# Nanobody mutations against a Stappiaceae HPt domain-containing protein

Target, an HPt domain-containing protein from Stappiaceae (possibly one domain of it): MTDALKTKTAQLVAAYERRLDKDKSELVSSLAAVRNGNATNGFEIVRYIAHRLVGSAHLFGCDDLDLPARTVEKMVDCGADTSLIIQAVNKLVEQIDQSLLAGLEQPDWLDPHAD

Starting nanobody (VHH): EVQLVESGGGLVQAGGSLRLFCAASGFTVDNAIMAWLRQAPGKRREWVADIFPYGVTDYADSVKDRFTISRDNAKNTVSLQMNSLKPEDTAIYFCARDIPRGYGIPAYLVEAYGYWGQGTQVTVSS

The predicted pose of the binder on its target:
């Protein structure tokens, strides 16, 4: 991997880590809004974040986010009970934390020699 | 090793009921998207119902209000209660689990599933 490619790869990984951290903070804030009686607005934000994570997480080796994120999106779309949505969002937040603590892997799709 | 074993199939008269069971091993059914799909003679395999973590379910229009998918976490099983059966429900029924790297594939698509049982035959006579 060339020095320029390594630098670009590191920049993309760092940007995604910052996005995940922001997504976590927004999920936590949205749950607080739900608990404070702003459930409709809180769930719209939760749905949007979950949808983005489903589309992006695998690109950065965060495959463990896929099922929690898809579950949250499905529950909001189906109008599941609020307490169950809160549990599912908390699980997604936990999984984001675990991914950030473990550190993100170098994306395979940026390495032309990756098997 | 992920394994799925279906049971409960058989011959039933139209209007009757049948309950299918899927015993899972190698993973917990409450940490996956589980589904029933079916394949009628001469037709492509089609999605029938799915169940997500926390018990969220969905059904094909053709079986809505007649079939119920459910999960027993203690026994690690998924079941399909089939009521008001019609000859059109005649098929091999498969238990399935989502592909681990689904990449957002909708659960109503056959391509969302990467692990399958051997299937159990349901035959509905007139």
């Amino acid at each position: 991997m060339t020095d320029a490619l390594k630098t670009k790869t590191a920049q993309l990984v760092a940007a995604y880590e910052r996005r995940l951290d922001k997504d976590k903070s927004e999920l936590v804030s949205s749950l607080a809004a739900v608990r404070n009686g702003n459930a409709t607005n809180g769930f719209e934000i939760v749905r949007y974040i979950a949808h983005r994570l489903v589309g992006s997480a695998h690109l950065f080796g965060c495959d463990d986010l896929d099922l929690p994120a898809r579950t949250v999106e499905k529950m909001v779309d189906c109008g599941a009970d609020t307490s169950l949505i809160i549990q599912a969002v908390n699980k997604l937040v936990e999984q984001i934390d675990q991914s950030l603590l473990a550190g993100l892997e170098q994306p395979d799709w940026l390495d032309p020699h990756a098997d | 090793e992920v394994q799925l074993v279906e049971s409960g199939g058989g011959l039933v008269q139209a209007g009757g009921s049948l309950r299918l069971f899927c015993a899972a091993s190698g993973f917990t059914v409450d940490n996956a998207i589980m589904a029933w799909l079916r394949q009628a003679p001469g037709k492509r395999r089609e999605w029938v119902a799915d169940i997500f973590p926390y018990g969220v379910t969905d059904y094909a229009d053709s079986v809505k209000d007649r079939f119920t998918i459910s999960r027993d976490n203690a026994k690690n099983t998924v079941s399909l209660q089939m009521n008001s059966l019609k000859p059109e429900d005649t098929a091999i029924y498969f238990c399935a689990r989502d592909i681990p790297r689904g990449y957002g594939i909708p659960a109503y698509l056959v391509e969302a599933y990467g692990y399958w049982g051997q299937g159990t035959q349901v035959t509905v006579s007139s």

The site lay on a helical surface of the target. In the binder's CDR2, F52 rested against target R70, T71 and K74, while Y54 and V56 covered a patch around target M75. Binder I33 and P53 met target L67, and binder Y103 reached target H58. Salt bridges joined binder D58, D98 and R101 to target K74, R70 and D63, respectively.

Numbering is sequential along each chain and follows no antibody scheme. All structures and binding effects here were predicted by computation, and none was measured experimentally. Each round was compared with the working design, the best sequence up to that point.

## Round 1: N31M+Y54D

Binder N31, in CDR1, only grazed target L67, whereas Y54 lay against target T71, M75, Q87 and A88. N31M+Y54D produced a large predicted loss and was dropped. The variant could not be placed reliably on the target. Putting a short, charged side chain on a partly nonpolar patch was a likely cause, although N31M may have contributed.

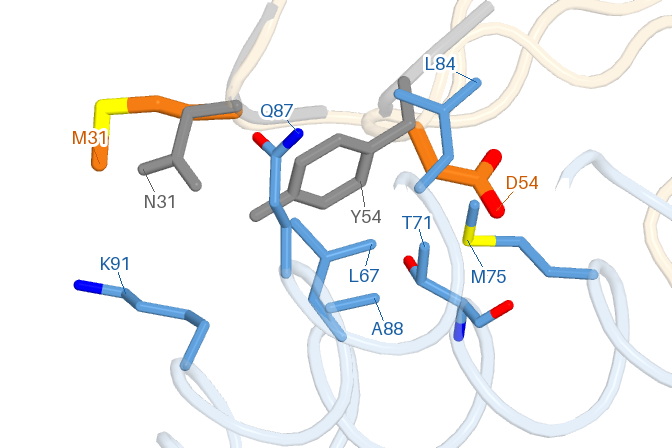
Y54D and N31M laid onto the earlier pose near target L67, T71, M75 and A88, with old side chains gray, new ones orange and target residues blue. Each close-up shows one of several predicted models, with close polar atoms joined by dashes; only those that persist from model to model count as bonds in the text.

## Round 2: F52V+G102A

These mutations shrank binder F52, which contacted target R70, T71 and K74, and added a methyl group to CDR3's G102, at the fringe of target D66 and R70. The pair underperformed in silico and was discarded. Its binding position was uncertain. Valine may have been too short to replace the ring, or alanine may have restricted the loop.

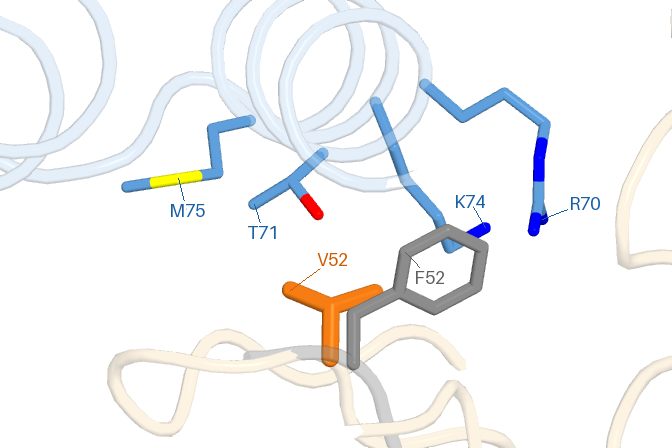
Binder F52V beside target R70, T71, K74 and M75.

## Round 3: R101L+Y103F

In the binder's CDR3, R101 formed a salt bridge with target D63, and Y103 leaned on target H58. Removing the charge and the hydroxyl with R101L+Y103F gave a predicted loss, so the working design stood. No dependable arrangement emerged. Leucine cannot form the salt bridge, but that effect was not separable from the change at 103.

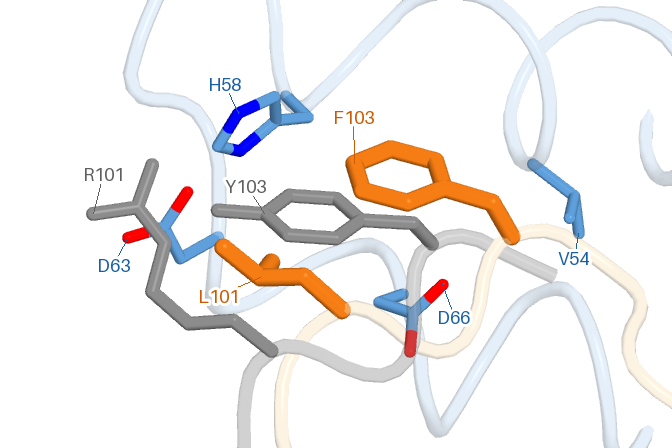
Binder R101L and Y103F with target V54, H58, D63 and D66.

## Round 4: V56E+G102K

Charges replaced binder V56, which touched target K74, M75 and C78, and G102, which skimmed target D66 and R70. This variant underperformed heavily in silico and was set aside, with its placement unresolved. Although opposite charges were nearby, glutamate may have suited the nonpolar M75 and C78 poorly, and lysine may have crowded the loop or repelled R70.

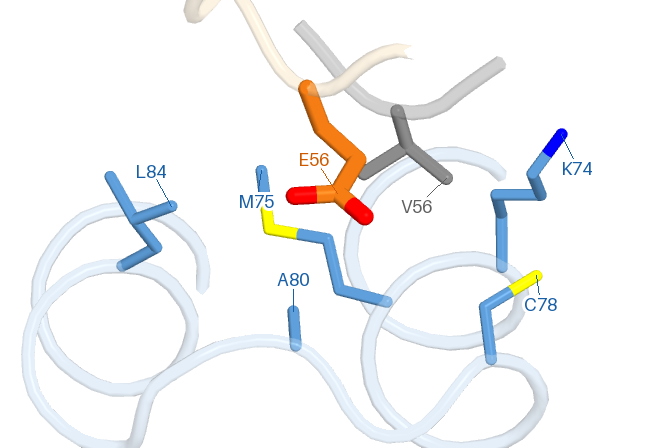
Binder V56E near target K74, M75 and C78.

## Round 5: V29I+Y54F

Binder V29, in CDR1, had no lasting target contact, and Y54 covered target T71, M75, Q87 and A88. V29I+Y54F left the prediction essentially unchanged and was not adopted. I29 made no regular contact either, while F54 kept M75, Q87 and A88 but gave up T71. This suggested that the ring mattered more than its hydroxyl.

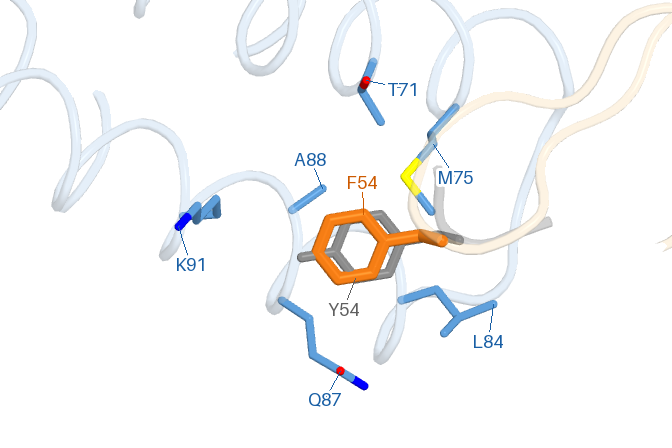
Binder Y54F among target T71, M75, Q87 and A88.

## Round 6: Y54F+L109A

The same mutation of binder Y54, on the target's M75 patch, was paired with shortening of L109, a CDR3 residue without persistent target contact. The result was a predicted gain, and Y54F+L109A became the working design.

F54 again met target M75, Q87 and A88, and A109 stayed out of the interface, so the contacts did not explain the gain. Given round 5, L109A may have helped indirectly through loop shape, or V29I may have masked a benefit of Y54F.

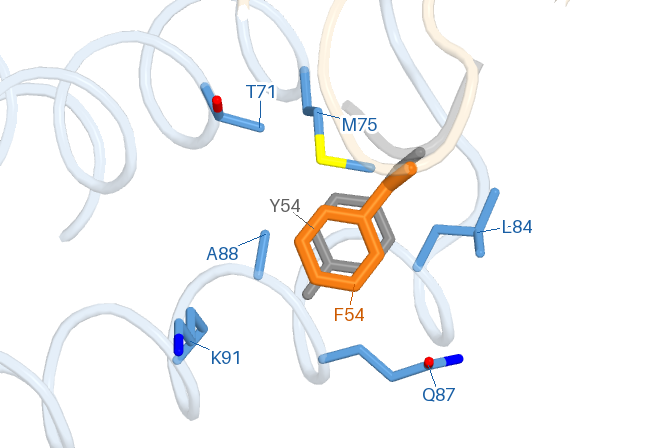
Binder Y54F facing target T71, M75, L84, Q87 and A88.

## Round 7: F52T+D58W

Binder F52 lay across target R70, T71 and K74, and D58 paired with the charge of K74. A large predicted loss followed F52T+D58W, and neither mutation was kept. The complex had no trustworthy geometry. Losing a ring and a salt bridge together probably weakened the modelled hold around K74.

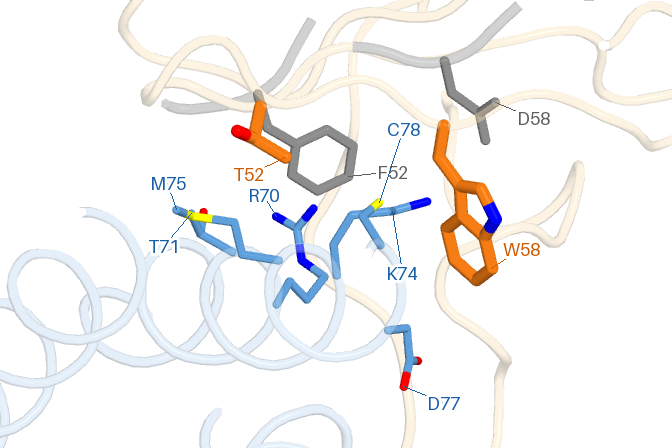
Binder F52T and D58W near target R70, T71, K74 and C78.

## Round 8: F54S+R101F

This round exchanged binder F54, seated on target M75, Q87 and A88, for serine, and R101, the partner of target D63, for phenylalanine. It underperformed by a wide margin in silico and was rejected. No clear binding mode was found. Serine likely left the M75 patch uncovered, with an unknown further effect from losing the arginine.

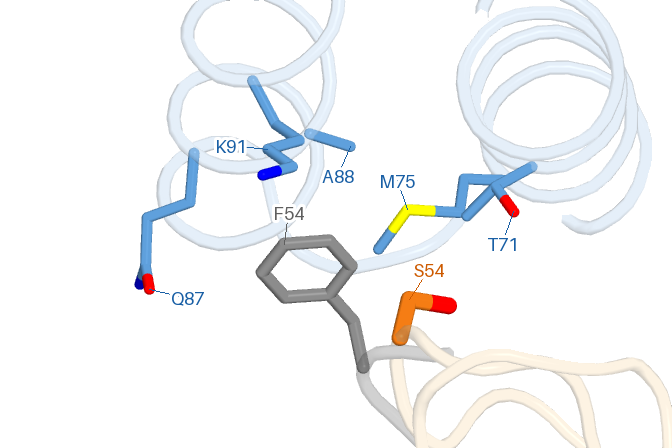
Binder F54S overlaid on the earlier pose, with target M75, Q87 and A88.

## Round 9: F52N+F54Q

Polar amides replaced both of the binder's CDR2 phenylalanines, F52 by target R70, T71 and K74, and F54 by target M75, Q87 and A88. The predicted loss was large, and the working design was retained. The variant's orientation remained uncertain. Amides are costly to take out of water and probably could not replace the broad contact of the rings.

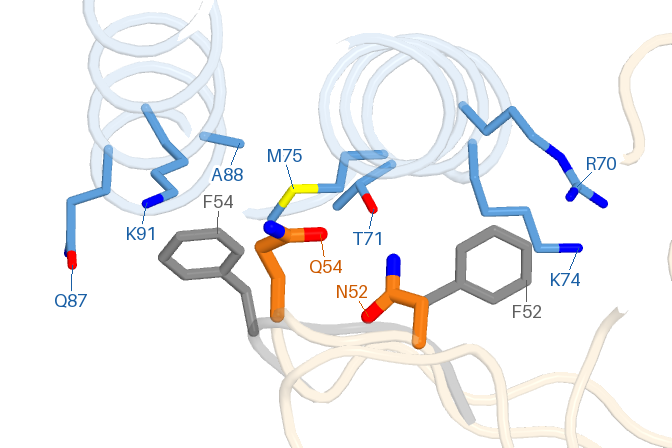
Binder F52N and F54Q laid onto the earlier pose beside target R70, T71, K74, M75 and A88.

## Round 10: N31S+D98Y

Binder N31 brushed target L67, and D98, in CDR3, held a salt bridge to target R70. N31S+D98Y performed about level with the working design in silico and was not carried forward.

S31 remained peripheral, while Y98 lay against target D66 and R70 and hydrogen-bonded to both. Binder P100 picked up target D63 and D66, and Y103 picked up target G55. However, binder R101 lost target D63, salt bridge included, and V56 lost target M75. These changes may have roughly cancelled.

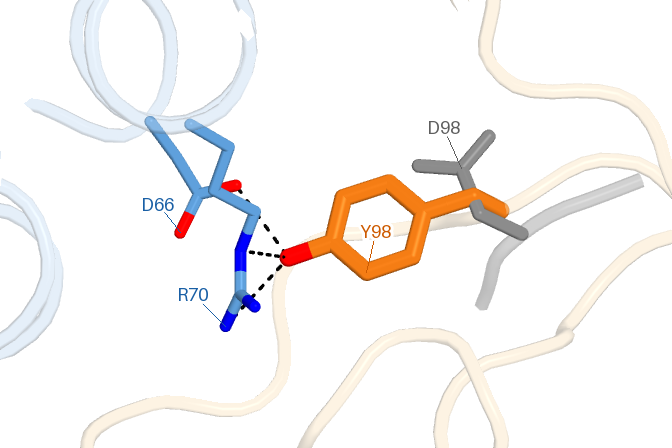
Binder D98Y next to target D66 and R70.

## Round 11: F52D+F54Y

Binder F52, against target R70, T71 and K74, became aspartate, while F54, on the M75 patch, returned to tyrosine. The combination brought a large predicted loss and was abandoned. It yielded no convincing placement. Since the starting design had accommodated Y54, F52D was the likelier cause: the target's R70 and K74 seemed to favor a ring along their hydrocarbon stems over an opposite charge here.

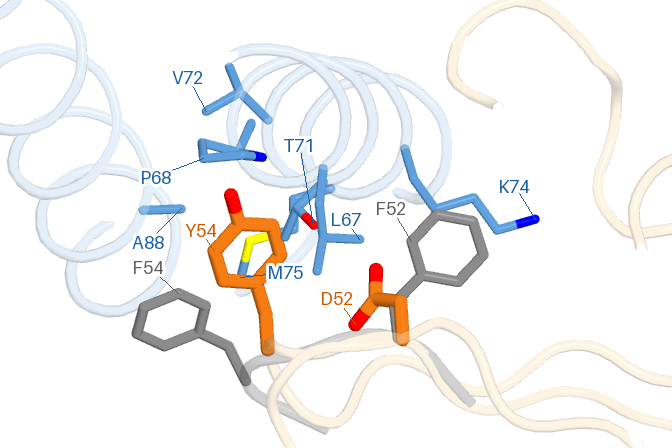
Binder F52D and F54Y superimposed on the earlier pose, with target L67, T71, K74 and M75.

## Round 12: P53Q+G102Q

Glutamine was placed at binder P53, which contacted target L67, and at G102, which lightly touched target R70. In silico the variant underperformed, and it was not kept. Its contacts could not be assigned reliably. Proline restricts a backbone and glycine permits unusual turns, so either mutation could have altered a loop's shape.

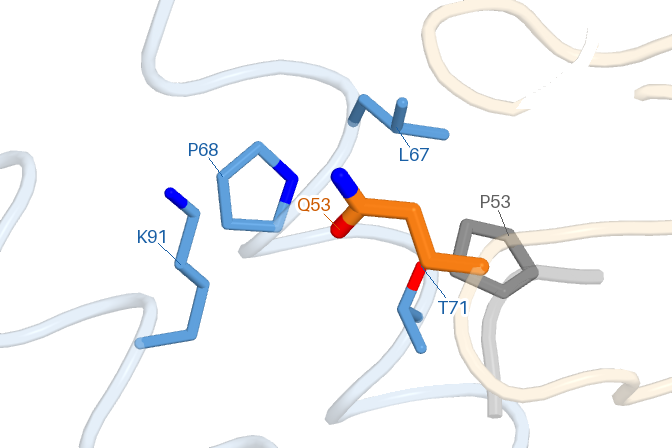
Binder P53Q near target L67, P68, T71 and K91.

## Round 13: A32G+F54G

Binder A32, in CDR1, had marginal contact with target L67, while F54 sat on target M75, Q87 and A88. Changing both to glycine caused a large predicted loss, leaving the working design in place. No well-defined complex resulted. Removal of the ring probably dominated, though added flexibility in both loops could also have cost.

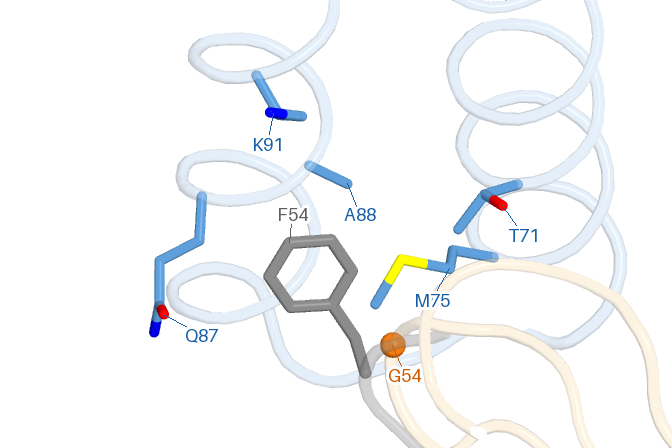
Binder F54G laid onto the earlier pose by target T71, M75, Q87 and A88.

## Round 14: F52W+D98W

Tryptophan replaced binder F52, on target R70, T71 and K74, and D98, the salt-bridge partner of R70. The variant far outperformed the working design in silico and took its place.

W52 kept the same neighbors, and W98 spread over target D66, L67 and R70. Binder P53 gained target T71 and P100 gained target D66, while R101 lost its contact and salt bridge with target D63 and Y103 left target H58. The larger rings plausibly covered the helix around R70 well enough to outweigh the lost charge pairs. Neither mutation was tested alone, so the credit belonged to the pair.

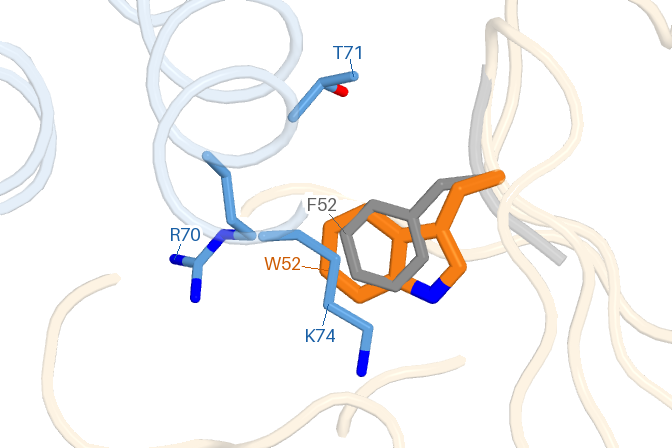
Binder F52W against target R70, T71 and K74.

## Round 15: F54L+D58N

In the new working design, binder F54 touched target T71, M75, Q87 and A88, and D58 retained its salt bridge with target K74. F54L+D58N underperformed sharply in silico and was dropped.

L54 reached only M75 and A88, N58 made a hydrogen bond to K74 in place of the salt bridge, and binder P53 lost target T71. Both mutations were chemically mild, but reduced coverage and the missing charge could each have contributed.

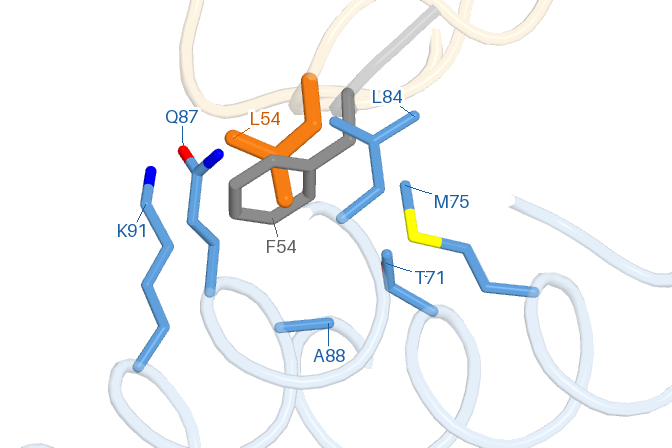
Binder F54L with target T71, M75, Q87 and A88.

## Round 16: W52F+V56S

Binder W52, along target R70, T71 and K74, reverted to phenylalanine, and V56, against target K74 and C78, became serine. A large predicted loss ruled out the pair. The binder's position was no longer well determined. Both mutations removed nonpolar surface near K74, a plausible reason for the result.

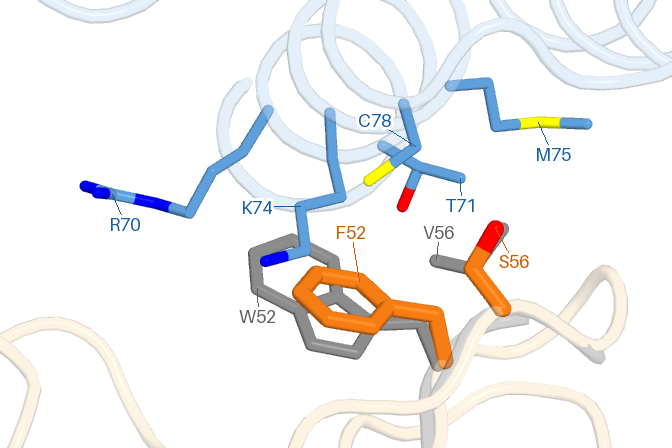
Binder W52F and V56S overlaid on the earlier pose near target R70, T71, K74 and C78.

## Round 17: W52F+F54Y

The starting residues were restored at binder W52, on target R70, T71 and K74, and F54, on target T71, M75, Q87 and A88. This variant greatly underperformed in silico and was not adopted.

F52 lacked the T71 contact and Y54 lacked Q87, although binder I105 gained a backbone hydrogen bond to target R70. W98 was still present, so it did not sustain the predicted performance by itself. The near equivalence of tyrosine and phenylalanine in round 5 pointed to W52F as the larger cost, without isolating it.

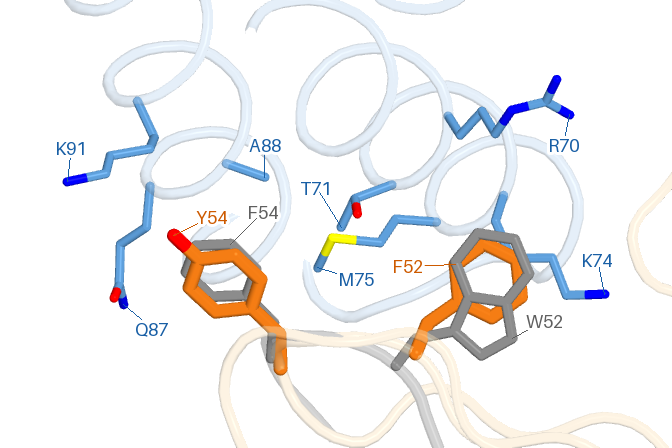
Binder W52F and F54Y beside target R70, T71, K74, M75 and Q87.

## The final design

The best design came from round 14: EVQLVESGGGLVQAGGSLRLFCAASGFTVDNAIMAWLRQAPGKRREWVADIWPFGVTDYADSVKDRFTISRDNAKNTVSLQMNSLKPEDTAIYFCARWIPRGYGIPAYAVEAYGYWGQGTQVTVSS

It carried F52W+Y54F+D98W+L109A and showed a large predicted gain over the start. Confidence in its modelled interface was moderate.

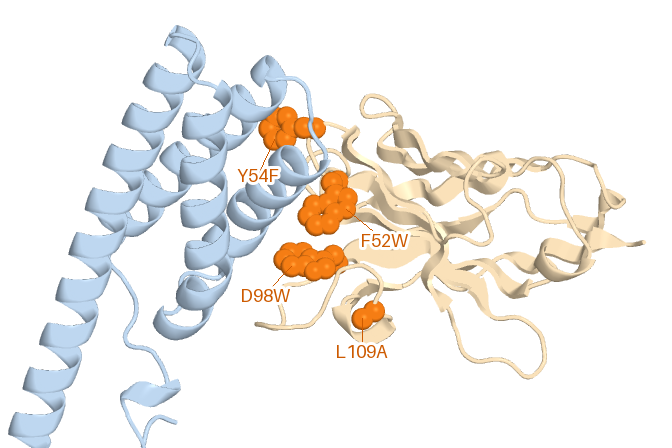
The whole final complex, with the target pale blue, the binder pale orange and the side chains changed by F52W+Y54F+D98W+L109A as orange spheres.

## What this target wants from a binder

The predictions favored broad aromatic coverage at three binder positions: tryptophan at 52 against target R70, T71 and K74, tryptophan at 98 over target D66, L67 and R70, and phenylalanine at 54 on target T71, M75, Q87 and A88. Tyrosine at 54 appeared comparable in the starting background.

Around these rings, they favored keeping a small nonpolar residue at binder 56 by target K74 and C78, an acid at 58 to pair with K74, and binder I33 and P53 on target L67. Binder P100 and Y103 extended the interface to target D66 and G55. The salt bridges to target D63 and R70 appeared dispensable once both tryptophans were present.

The predictions argued against small or nonaromatic residues at binder 52 and 54, polar or charged ones at 56, and removal of the acid at 58. Every variant that replaced binder P53 or G102 also underperformed in silico. Because mutations always came in pairs, these preferences for individual positions remain inferences.